The starting design was a 67-residue helical minibinder, modelled with its second and third helices and the loop between them lying against the ribosomal processing cysteine protease Prp from Eubacteriales. All structures here were computed, and every effect on binding was judged from the modelled interface, not measured.

Target sequence: MTTVTFHESNGRMDGVVVDGHSGYADAGSDIVCAAISSTVGLLECTLNEVLGLGAPVKVKEEEAHLSLRLPTGLSEANEHTSQNLMVGLMVYLQALSQEYPKNLIVLLDDDDED

Starting binder: SVLERLRELYEEAMRLLREEDDERAALKVISELLGEMVRNGGWEIFAEERARLREFFRLVKERRERQ

Predicted starting complex, target first:
Amino acid sequence: MTTVTFHESNGRMDGVVVDGHSGYADAGSDIVCAAISSTVGLLECTLNEVLGLGAPVKVKEEEAHLSLRLPTGLSEANEHTSQNLMVGLMVYLQALSQEYPKNLIVLLDDDDED
Amino acid sequence: SVLERLRELYEEAMRLLREEDDERAALKVISELLGEMVRNGGWEIFAEERARLREFFRLVKERRERQ
Repeated sequence: MTTVTFHESNGRMDGVVVDGHSGYADAGSDIVCAAISSTVGLLECTLNEVLGLGAPVKVKEEEAHLSLRLPTGLSEANEHTSQNLMVGLMVYLQALSQEYPKNLIVLLDDDDED
Repeated sequence: SVLERLRELYEEAMRLLREEDDERAALKVISELLGEMVRNGGWEIFAEERARLREFFRLVKERRERQ
């Protein structure tokens, strides 16, 4: 099962962590894993290649682990765009988890309360 | 009002999850709630709704771990 945890602080979506294999199929034919990787990849590309934000991404492929964090101090326009992209990803993956309930779970953590 | 609508959606999702044991239907209602929040001012202004969503997702996780 893949766990995708969205992190927030003070009402700001500031990170996403993808952890674990989906268990849907073997590597290379796992359409659930491919969908998660592609949509997270689109987010990273938009934030870093299109908007140039320099959001740090950490990948530990052997552990099936990826984390992305948003920088602080963004312009008002980039803040609004990045927040909508983060929530859009959460809405999409939540919808995907309905189709694959044994393979994907979406969580939301408030980092200030942990 | 938007806040009343969001509360109604959350309560329906919780009823489906806890009383009807229908996780898929509950998640579908939560997707509608998320969309409503975004369309009506964005994620950051709905602090109580975010806290409810965090609890809902934790309950779904606990339910799946009992399998």

Binder helix 2 followed a target helix: Arg24 formed a salt bridge with target Glu99, Leu27 and Ser31 met its neighboring glutamines, and Leu34 and Val38 covered target Val91 and Val87. From the loop, Trp43 reached target Glu8, Met13, Val87, Met90 and Leu108. On helix 3, Arg50 and Arg54 paired with acidic target residues, including Glu8, while Phe57, Lys61 and Arg64 lined the target strand from Leu104 to Leu108. Each round changed the best design so far, called the template.

## Round 1: Leu27Ile

Leu27, in helix 2, lay against target Gln94 and Gln98 and made backbone hydrogen bonds to them. Changing it to isoleucine was expected to enhance affinity greatly, and this became the template.

Ile27 still touched both glutamines, although those hydrogen bonds and the one from Ser31 disappeared. Leu34 gained contact with target Val87 and Met90, and Phe57 with Met90. The beta-branched side chain may have seated the helix so that nonpolar surfaces met more closely.

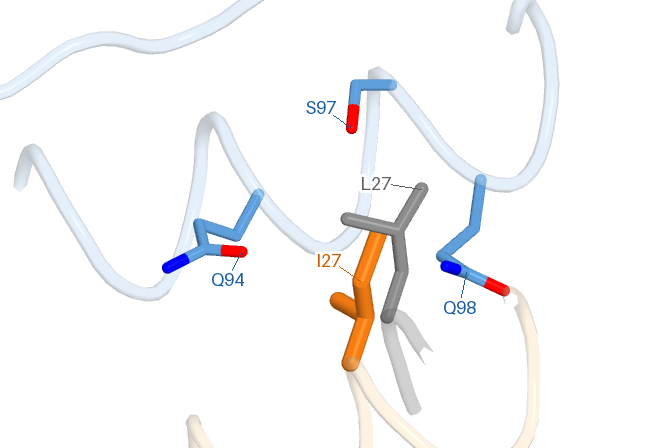
Leu27Ile beside target Gln94, Ser97 and Gln98, with the old side chain gray, the new one orange and target residues blue. Only one of the repeated predictions is pictured each time, with dashes for its possible hydrogen bonds; the text follows the consensus of the predictions, so the two can differ.

## Round 2: Ile27Tyr + Arg50Lys

Ile27 rested on target Gln94 and Gln98, while Arg50 paired with target Glu8 and touched Gly11. The variant ranked far worse.

Tyr27 reached the same glutamines, and Lys50 kept the salt bridge while hydrogen bonding to the target's Gly11 backbone. These contacts did not explain the drop.

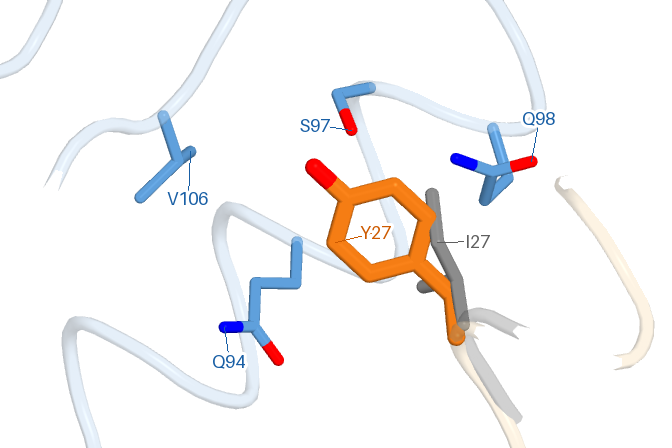
Ile27Tyr with target Gln94, Ser97, Gln98 and Val106.

## Round 3: Ser31Phe + Val60Trp

Ser31 in helix 2 only grazed target Val91 and Gln94, as Val60 in helix 3 did target Ile105. Making both aromatic was predicted to be strongly deleterious.

The binder could not be placed reliably. Phenylalanine may have been too bulky between the binder and target helices, but the tryptophan could also have been responsible.

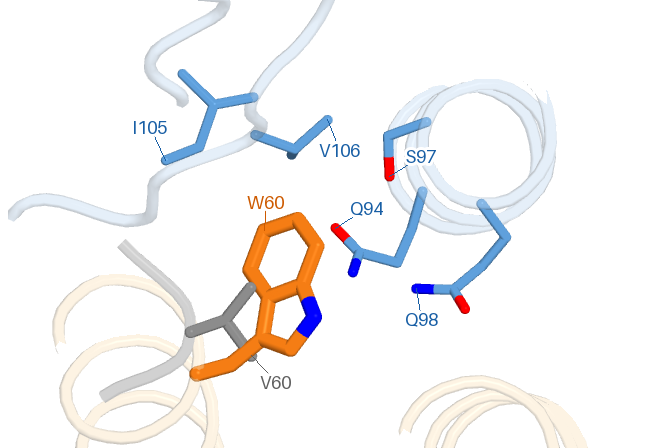
Val60Trp near target Gln94, Gln98, Ile105 and Val106.

## Round 4: Ile27Phe + Val38Leu

Both changes enlarged helix 2 residues: Ile27, against target Gln94 and Gln98, and Val38, against target Val87. The predicted effect was negative.

The replacements kept those partners, but Phe57 lost contact with target Leu107. Extra bulk on one helix perhaps disturbed the seating of the other.

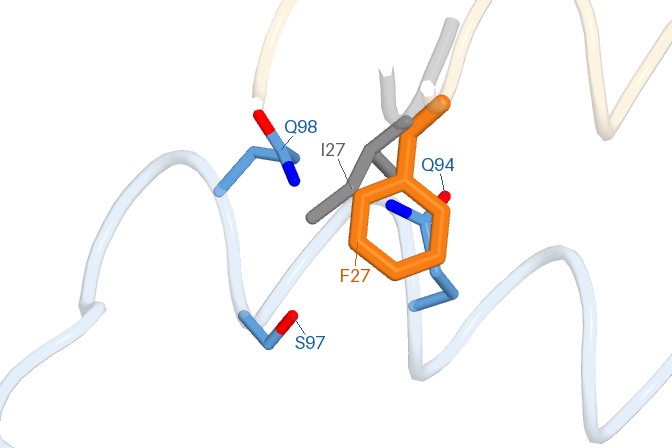
Ile27Phe alongside target Gln94, Ser97 and Gln98.

## Round 5: Phe57Val + Lys61Met

Phe57 spanned target Met90, Gln94 and Val106 through Leu108, and Lys61 lay over target Ile105 and Leu107. With valine and methionine in their places, the modelled interface deteriorated sharply.

No dependable binding geometry emerged. Losing a ring that bridged the target's helix and strand was a plausible cause, though this pair did not isolate it.

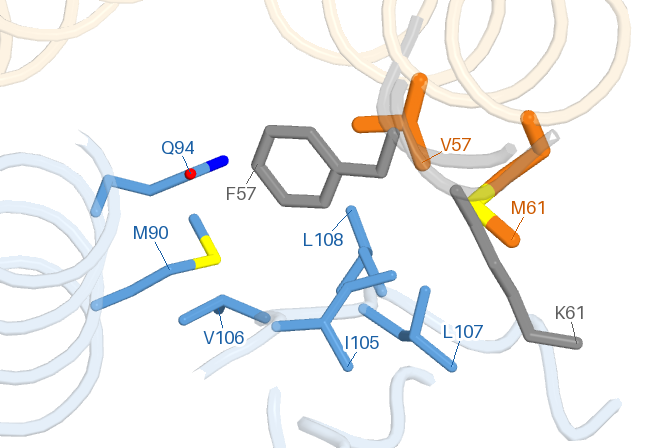
Phe57Val and Lys61Met with target Met90, Gln94 and Ile105 through Leu108.

## Round 6: Glu44Lys + Val60Tyr

Loop residue Glu44 made only glancing contact with target Gly11, His80 and Gln83, and Val60 hardly reached target Ile105. The pair was predicted to be beneficial, and both changes entered the template.

Lys44 formed a backbone-to-backbone hydrogen bond with target Gly11, and Tyr60 covered target Ile105 and Leu107. Ser31 gained a hydrogen bond to target Gln94, while some packing was lost, including Leu34 with target Val87 and Trp43 with target Met90. Better coverage of the strand, an anchored loop, or both could account for the gain.

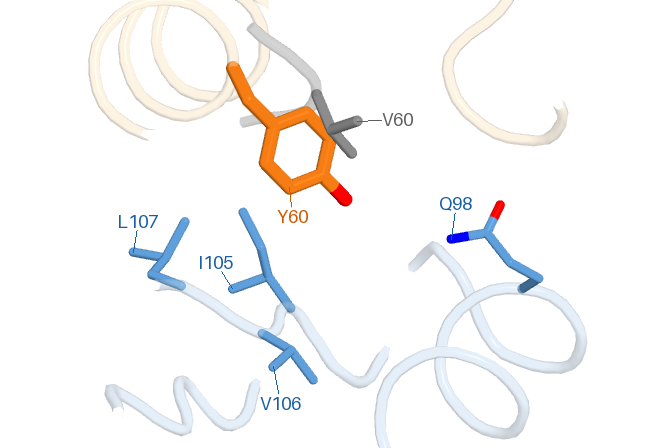
Val60Tyr beside target Gln98, Ile105, Val106 and Leu107.

## Round 7: Trp43Lys + Phe57Tyr

Trp43 sat among target Glu8, Met13, Val87 and Leu108, and Phe57 now contacted target Met90, Leu107 and Leu108. This combination was expected to reduce affinity substantially.

Its placement on the target was uncertain. A flexible, charged lysine was probably a poor substitute for a broad indole on a mostly nonpolar patch, although the tyrosine's share was unresolved here.

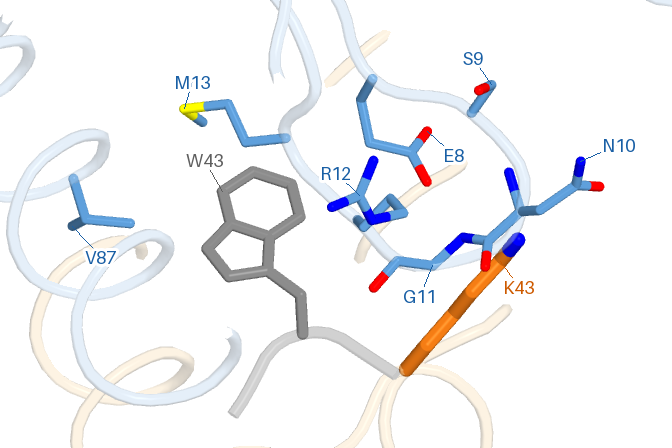
Trp43Lys, overlaid on the template's pose, with target Glu8 through Met13 and Val87.

## Round 8: Glu23Arg + Leu34Phe

In helix 2, Glu23 just brushed target Gln98, whereas Leu34 nestled against target Met90 and Val91. The changed design ranked far below the template.

There was no trustworthy arrangement to inspect. Because Leu34 was central, crowding by phenylalanine seemed a likely cause, but the charge reversal at position 23 could not be excluded.

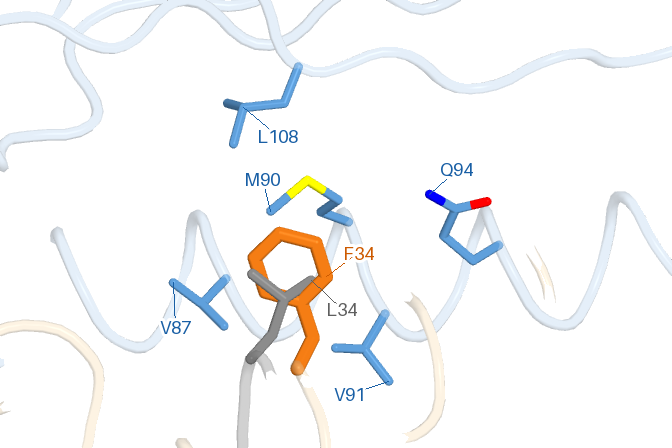
Leu34Phe among target Val87, Met90, Val91, Gln94 and Leu108.

## Round 9: Leu34Tyr + Lys61Leu

Leu34, on target Met90 and Val91, became tyrosine, and Lys61, on target Leu107, became leucine. A strongly negative effect was predicted.

The complex was again poorly defined. Tyrosine would bring both bulk and a hydroxyl to a nonpolar site, which may have mattered more than the loss of the lysine.

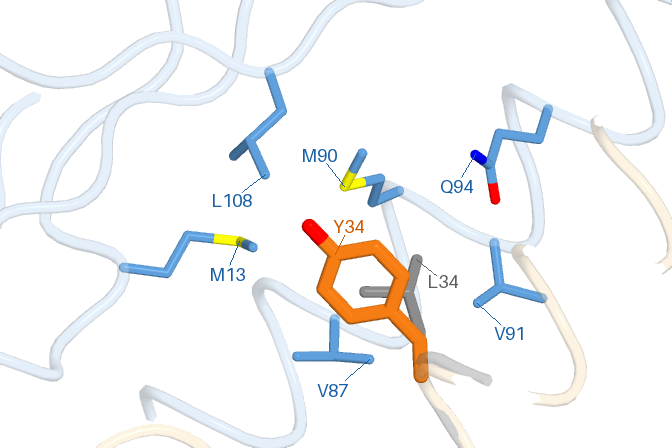
Leu34Tyr, superimposed on the template's pose, near target Met13, Val87, Met90 and Val91.

## Round 10: Leu34Thr

Here Leu34 alone was changed, putting a smaller, polar residue opposite target Met90 and Val91. The modelled interface deteriorated markedly.

Thr34 kept target Val91 but no longer reached Met90. Phe57 lost that methionine too, although Trp43 picked it up. This single change suggested that leucine's length and nonpolar tip helped hold the middle of the interface together.

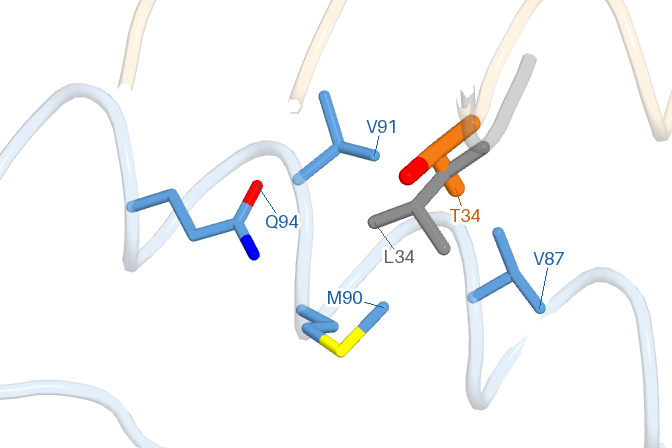
Leu34Thr with target Val87, Met90, Val91 and Gln94.

## Round 11: Leu34Ser + Arg64Leu

Leu34 covered target Met90 and Val91, while Arg64, near the end of helix 3, hydrogen bonded to the backbone of target Pro101 and touched Ile105. Replacing both was predicted to be highly deleterious.

New contacts could not be assigned with confidence. Serine presumably left even more empty space than threonine had, and a leucine side chain could not supply the arginine's hydrogen bond.

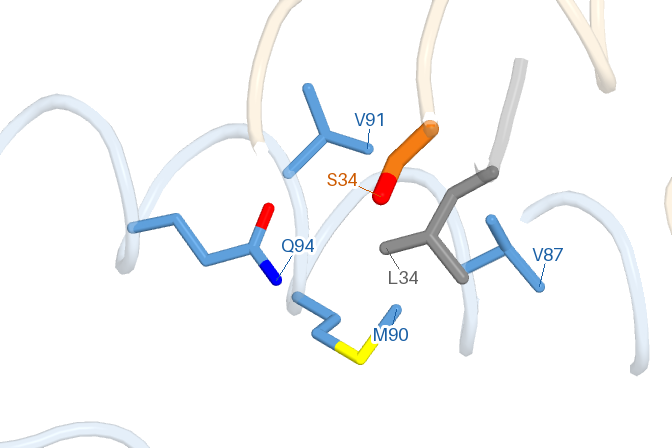
Leu34Ser opposite target Val87, Met90, Val91 and Gln94.

## Round 12: Ile27Leu + Ser31Leu

Ile27, against target Gln94 and Gln98, reverted to leucine, and Ser31, hydrogen bonded to Gln94, also became leucine. The result ranked much worse.

The binder found no well-defined position. The reversion undid the change favored in round 1, and Leu31 may have added crowding where a small polar residue had fitted.

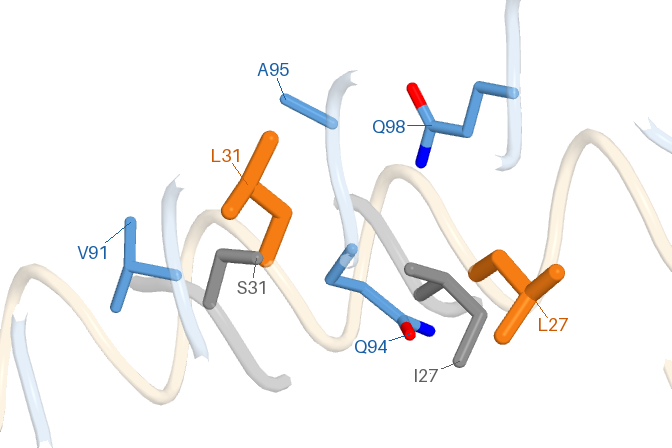
Ile27Leu and Ser31Leu beside target Val91, Gln94, Ala95 and Gln98.

## Round 13: Trp43Asp + Phe57Tyr

Aspartate replaced Trp43, which touched target Glu8, Met13, Val87 and Leu108, and tyrosine replaced Phe57, which touched target Met90, Leu107 and Leu108. A large reduction in affinity was expected.

Asp43 only skimmed target Gly11, Arg12, Glu79 and Gln83. Tyr57, by contrast, kept the phenylalanine's partners and added a hydrogen bond to target Gln94. That pointed to the missing tryptophan as the likelier problem, here and in round 7.

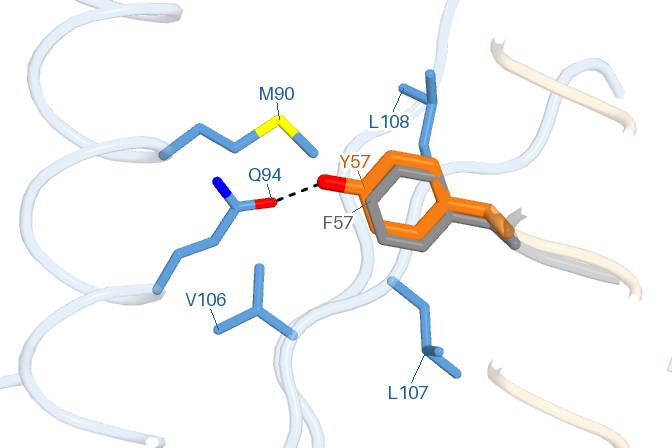
Phe57Tyr with target Met90, Gln94 and Val106 through Leu108.

## Round 14: Leu34Ile + Leu53Arg

Leu34 lay against target Met90 and Val91, and Leu53 in helix 3 had only marginal contact with target Leu108. Together, the changes had a strongly negative predicted effect.

Arg53 made a salt bridge with target Glu8 and leaned on Leu108, but Ile34 scarcely reached the target helix. Val38 lost target Val87, and Trp43 lost target Glu8 and Leu108. The new salt bridge and scattered gains elsewhere apparently could not offset looser central packing.

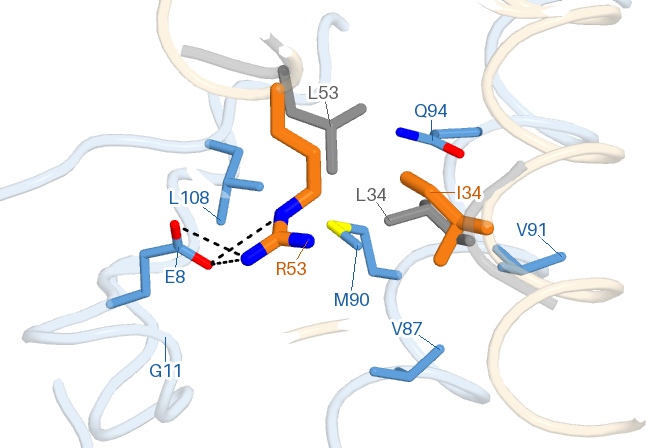
Leu34Ile and Leu53Arg with target Glu8, Val87, Met90, Val91 and Leu108.

## Round 15: Phe57Val

Phe57, touching target Met90, Leu107 and Leu108, was changed to valine by itself. This ranked far worse than the template.

No reliable pose was obtained. With Lys61 intact this time, the loss could be assigned to position 57, where valine was probably too short to link the target's helix and strand.

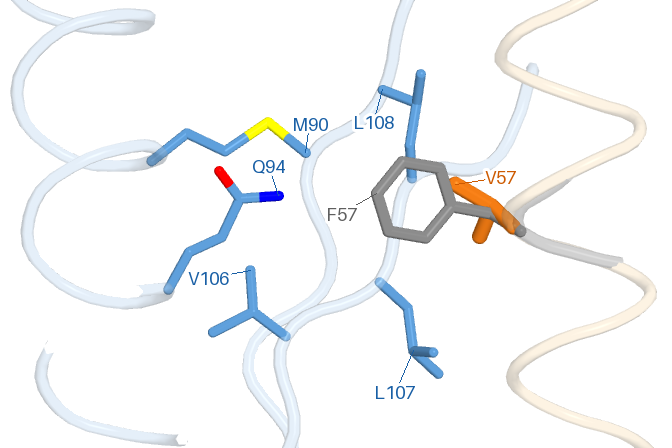
Phe57Val, laid onto the template's pose, near target Met90, Gln94 and Val106 through Leu108.

## Round 16: Arg24His + Phe57Asp

Arg24 paired with target Glu99 and hydrogen bonded to the Gln98 backbone, while Phe57 covered target Met90, Leu107 and Leu108. The modelled interface deteriorated severely when both were changed.

The binder shifted, bringing His24 against target Pro101 and Lys102 and moving Ile27 from its glutamines to target Ile105. Asp57 retained only target Leu107. Losing a salt bridge while putting a charge on a nonpolar patch likely favored this displacement.

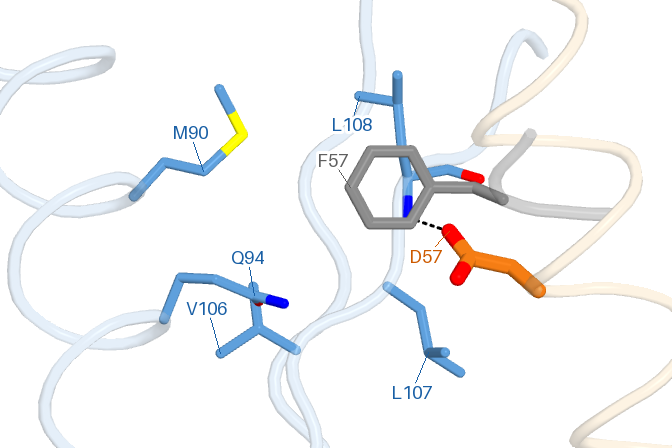
Phe57Asp beside target Met90, Gln94 and Val106 through Leu108.

## Round 17: Ile27Phe + Tyr60Arg

Ile27 contacted target Gln94 and Gln98, and Tyr60 lay across target Ile105 and Leu107. These changes were expected to reduce affinity greatly.

Phe27 kept only target Gln94. Arg60 traded the tyrosine's packing for hydrogen bonds to target Gln94 and the Val106 backbone, while Ser31 lost its bond to Gln94 and Phe57 lost target Met90. Either change could have been costly, though every variant with an aromatic residue at position 27 had ranked worse.

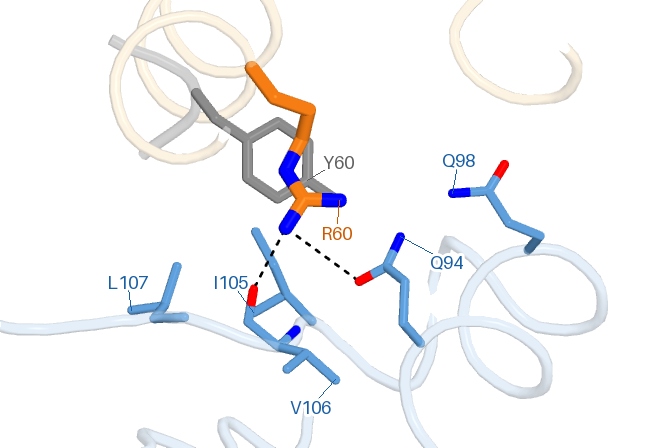
Tyr60Arg with target Gln94, Gln98 and Ile105 through Leu107.

## Round 18: Lys44Thr + Phe57Tyr

Lys44 made a backbone hydrogen bond with target Gly11, and Phe57 rested on target Met90, Leu107 and Leu108. The modelled interface improved, and both changes were kept.

Thr44 exchanged that bond for contact with target Arg12 and Gln83. Tyr57 preserved the ring's packing and hydrogen bonded to target Gln94, this time with Trp43 present. Adding a polar contact without sacrificing packing plausibly helped, but neither change was tested alone.

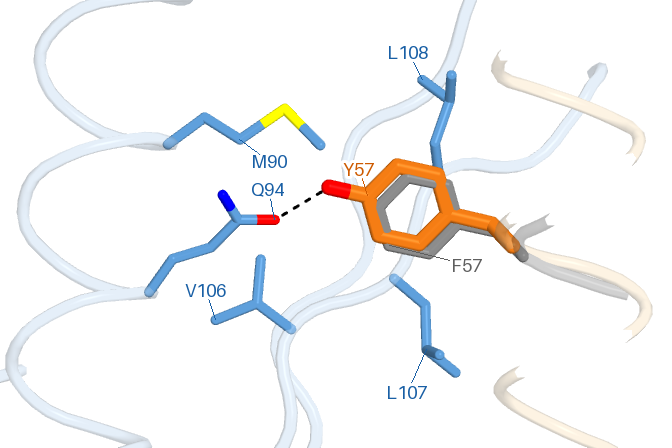
Phe57Tyr among target Met90, Gln94, Val106, Leu107 and Leu108.

## The resulting design

The best design overall carried Leu27Ile + Glu44Thr + Phe57Tyr + Val60Tyr. It ranked far better than the start, and its interface was predicted with confidence.

Final binder: SVLERLRELYEEAMRLLREEDDERAAIKVISELLGEMVRNGGWTIFAEERARLREFYRLYKERRERQ

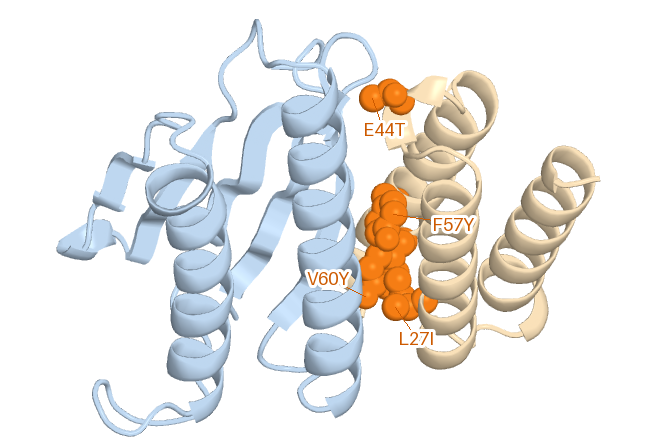
The whole final complex, with the target pale blue, the binder pale orange and side chains that differ from the start as orange spheres.

## What this target wants

The predictions favored a closely fitted nonpolar center: binder Leu34 on target Met90 and Val91, Trp43 on target Met13, Val87 and Leu108, and an aromatic ring at position 57 between target Met90 and the Leu107–Leu108 strand. Single changes supported the importance of positions 34 and 57, while the case for Trp43 rested on pairs. Isoleucine was clearly preferred to leucine at position 27, opposite target Gln94 and Gln98.

Around that center, the favored binder had a small Ser31, Val38 on target Val87, Thr44 in the loop and Tyr60 across target Ile105 and Leu107. It also retained Arg24, Arg50 and Arg54 against target acids and Arg64 against the target backbone, although their individual contributions were not isolated.

The predictions argued against shrinking the central side chains or making them charged, and against aromatics at positions 27 and 34 or bulk at position 31, though the evidence on charge and bulk came from paired changes. New hydrogen bonds and salt bridges did not rescue variants that gave up central packing.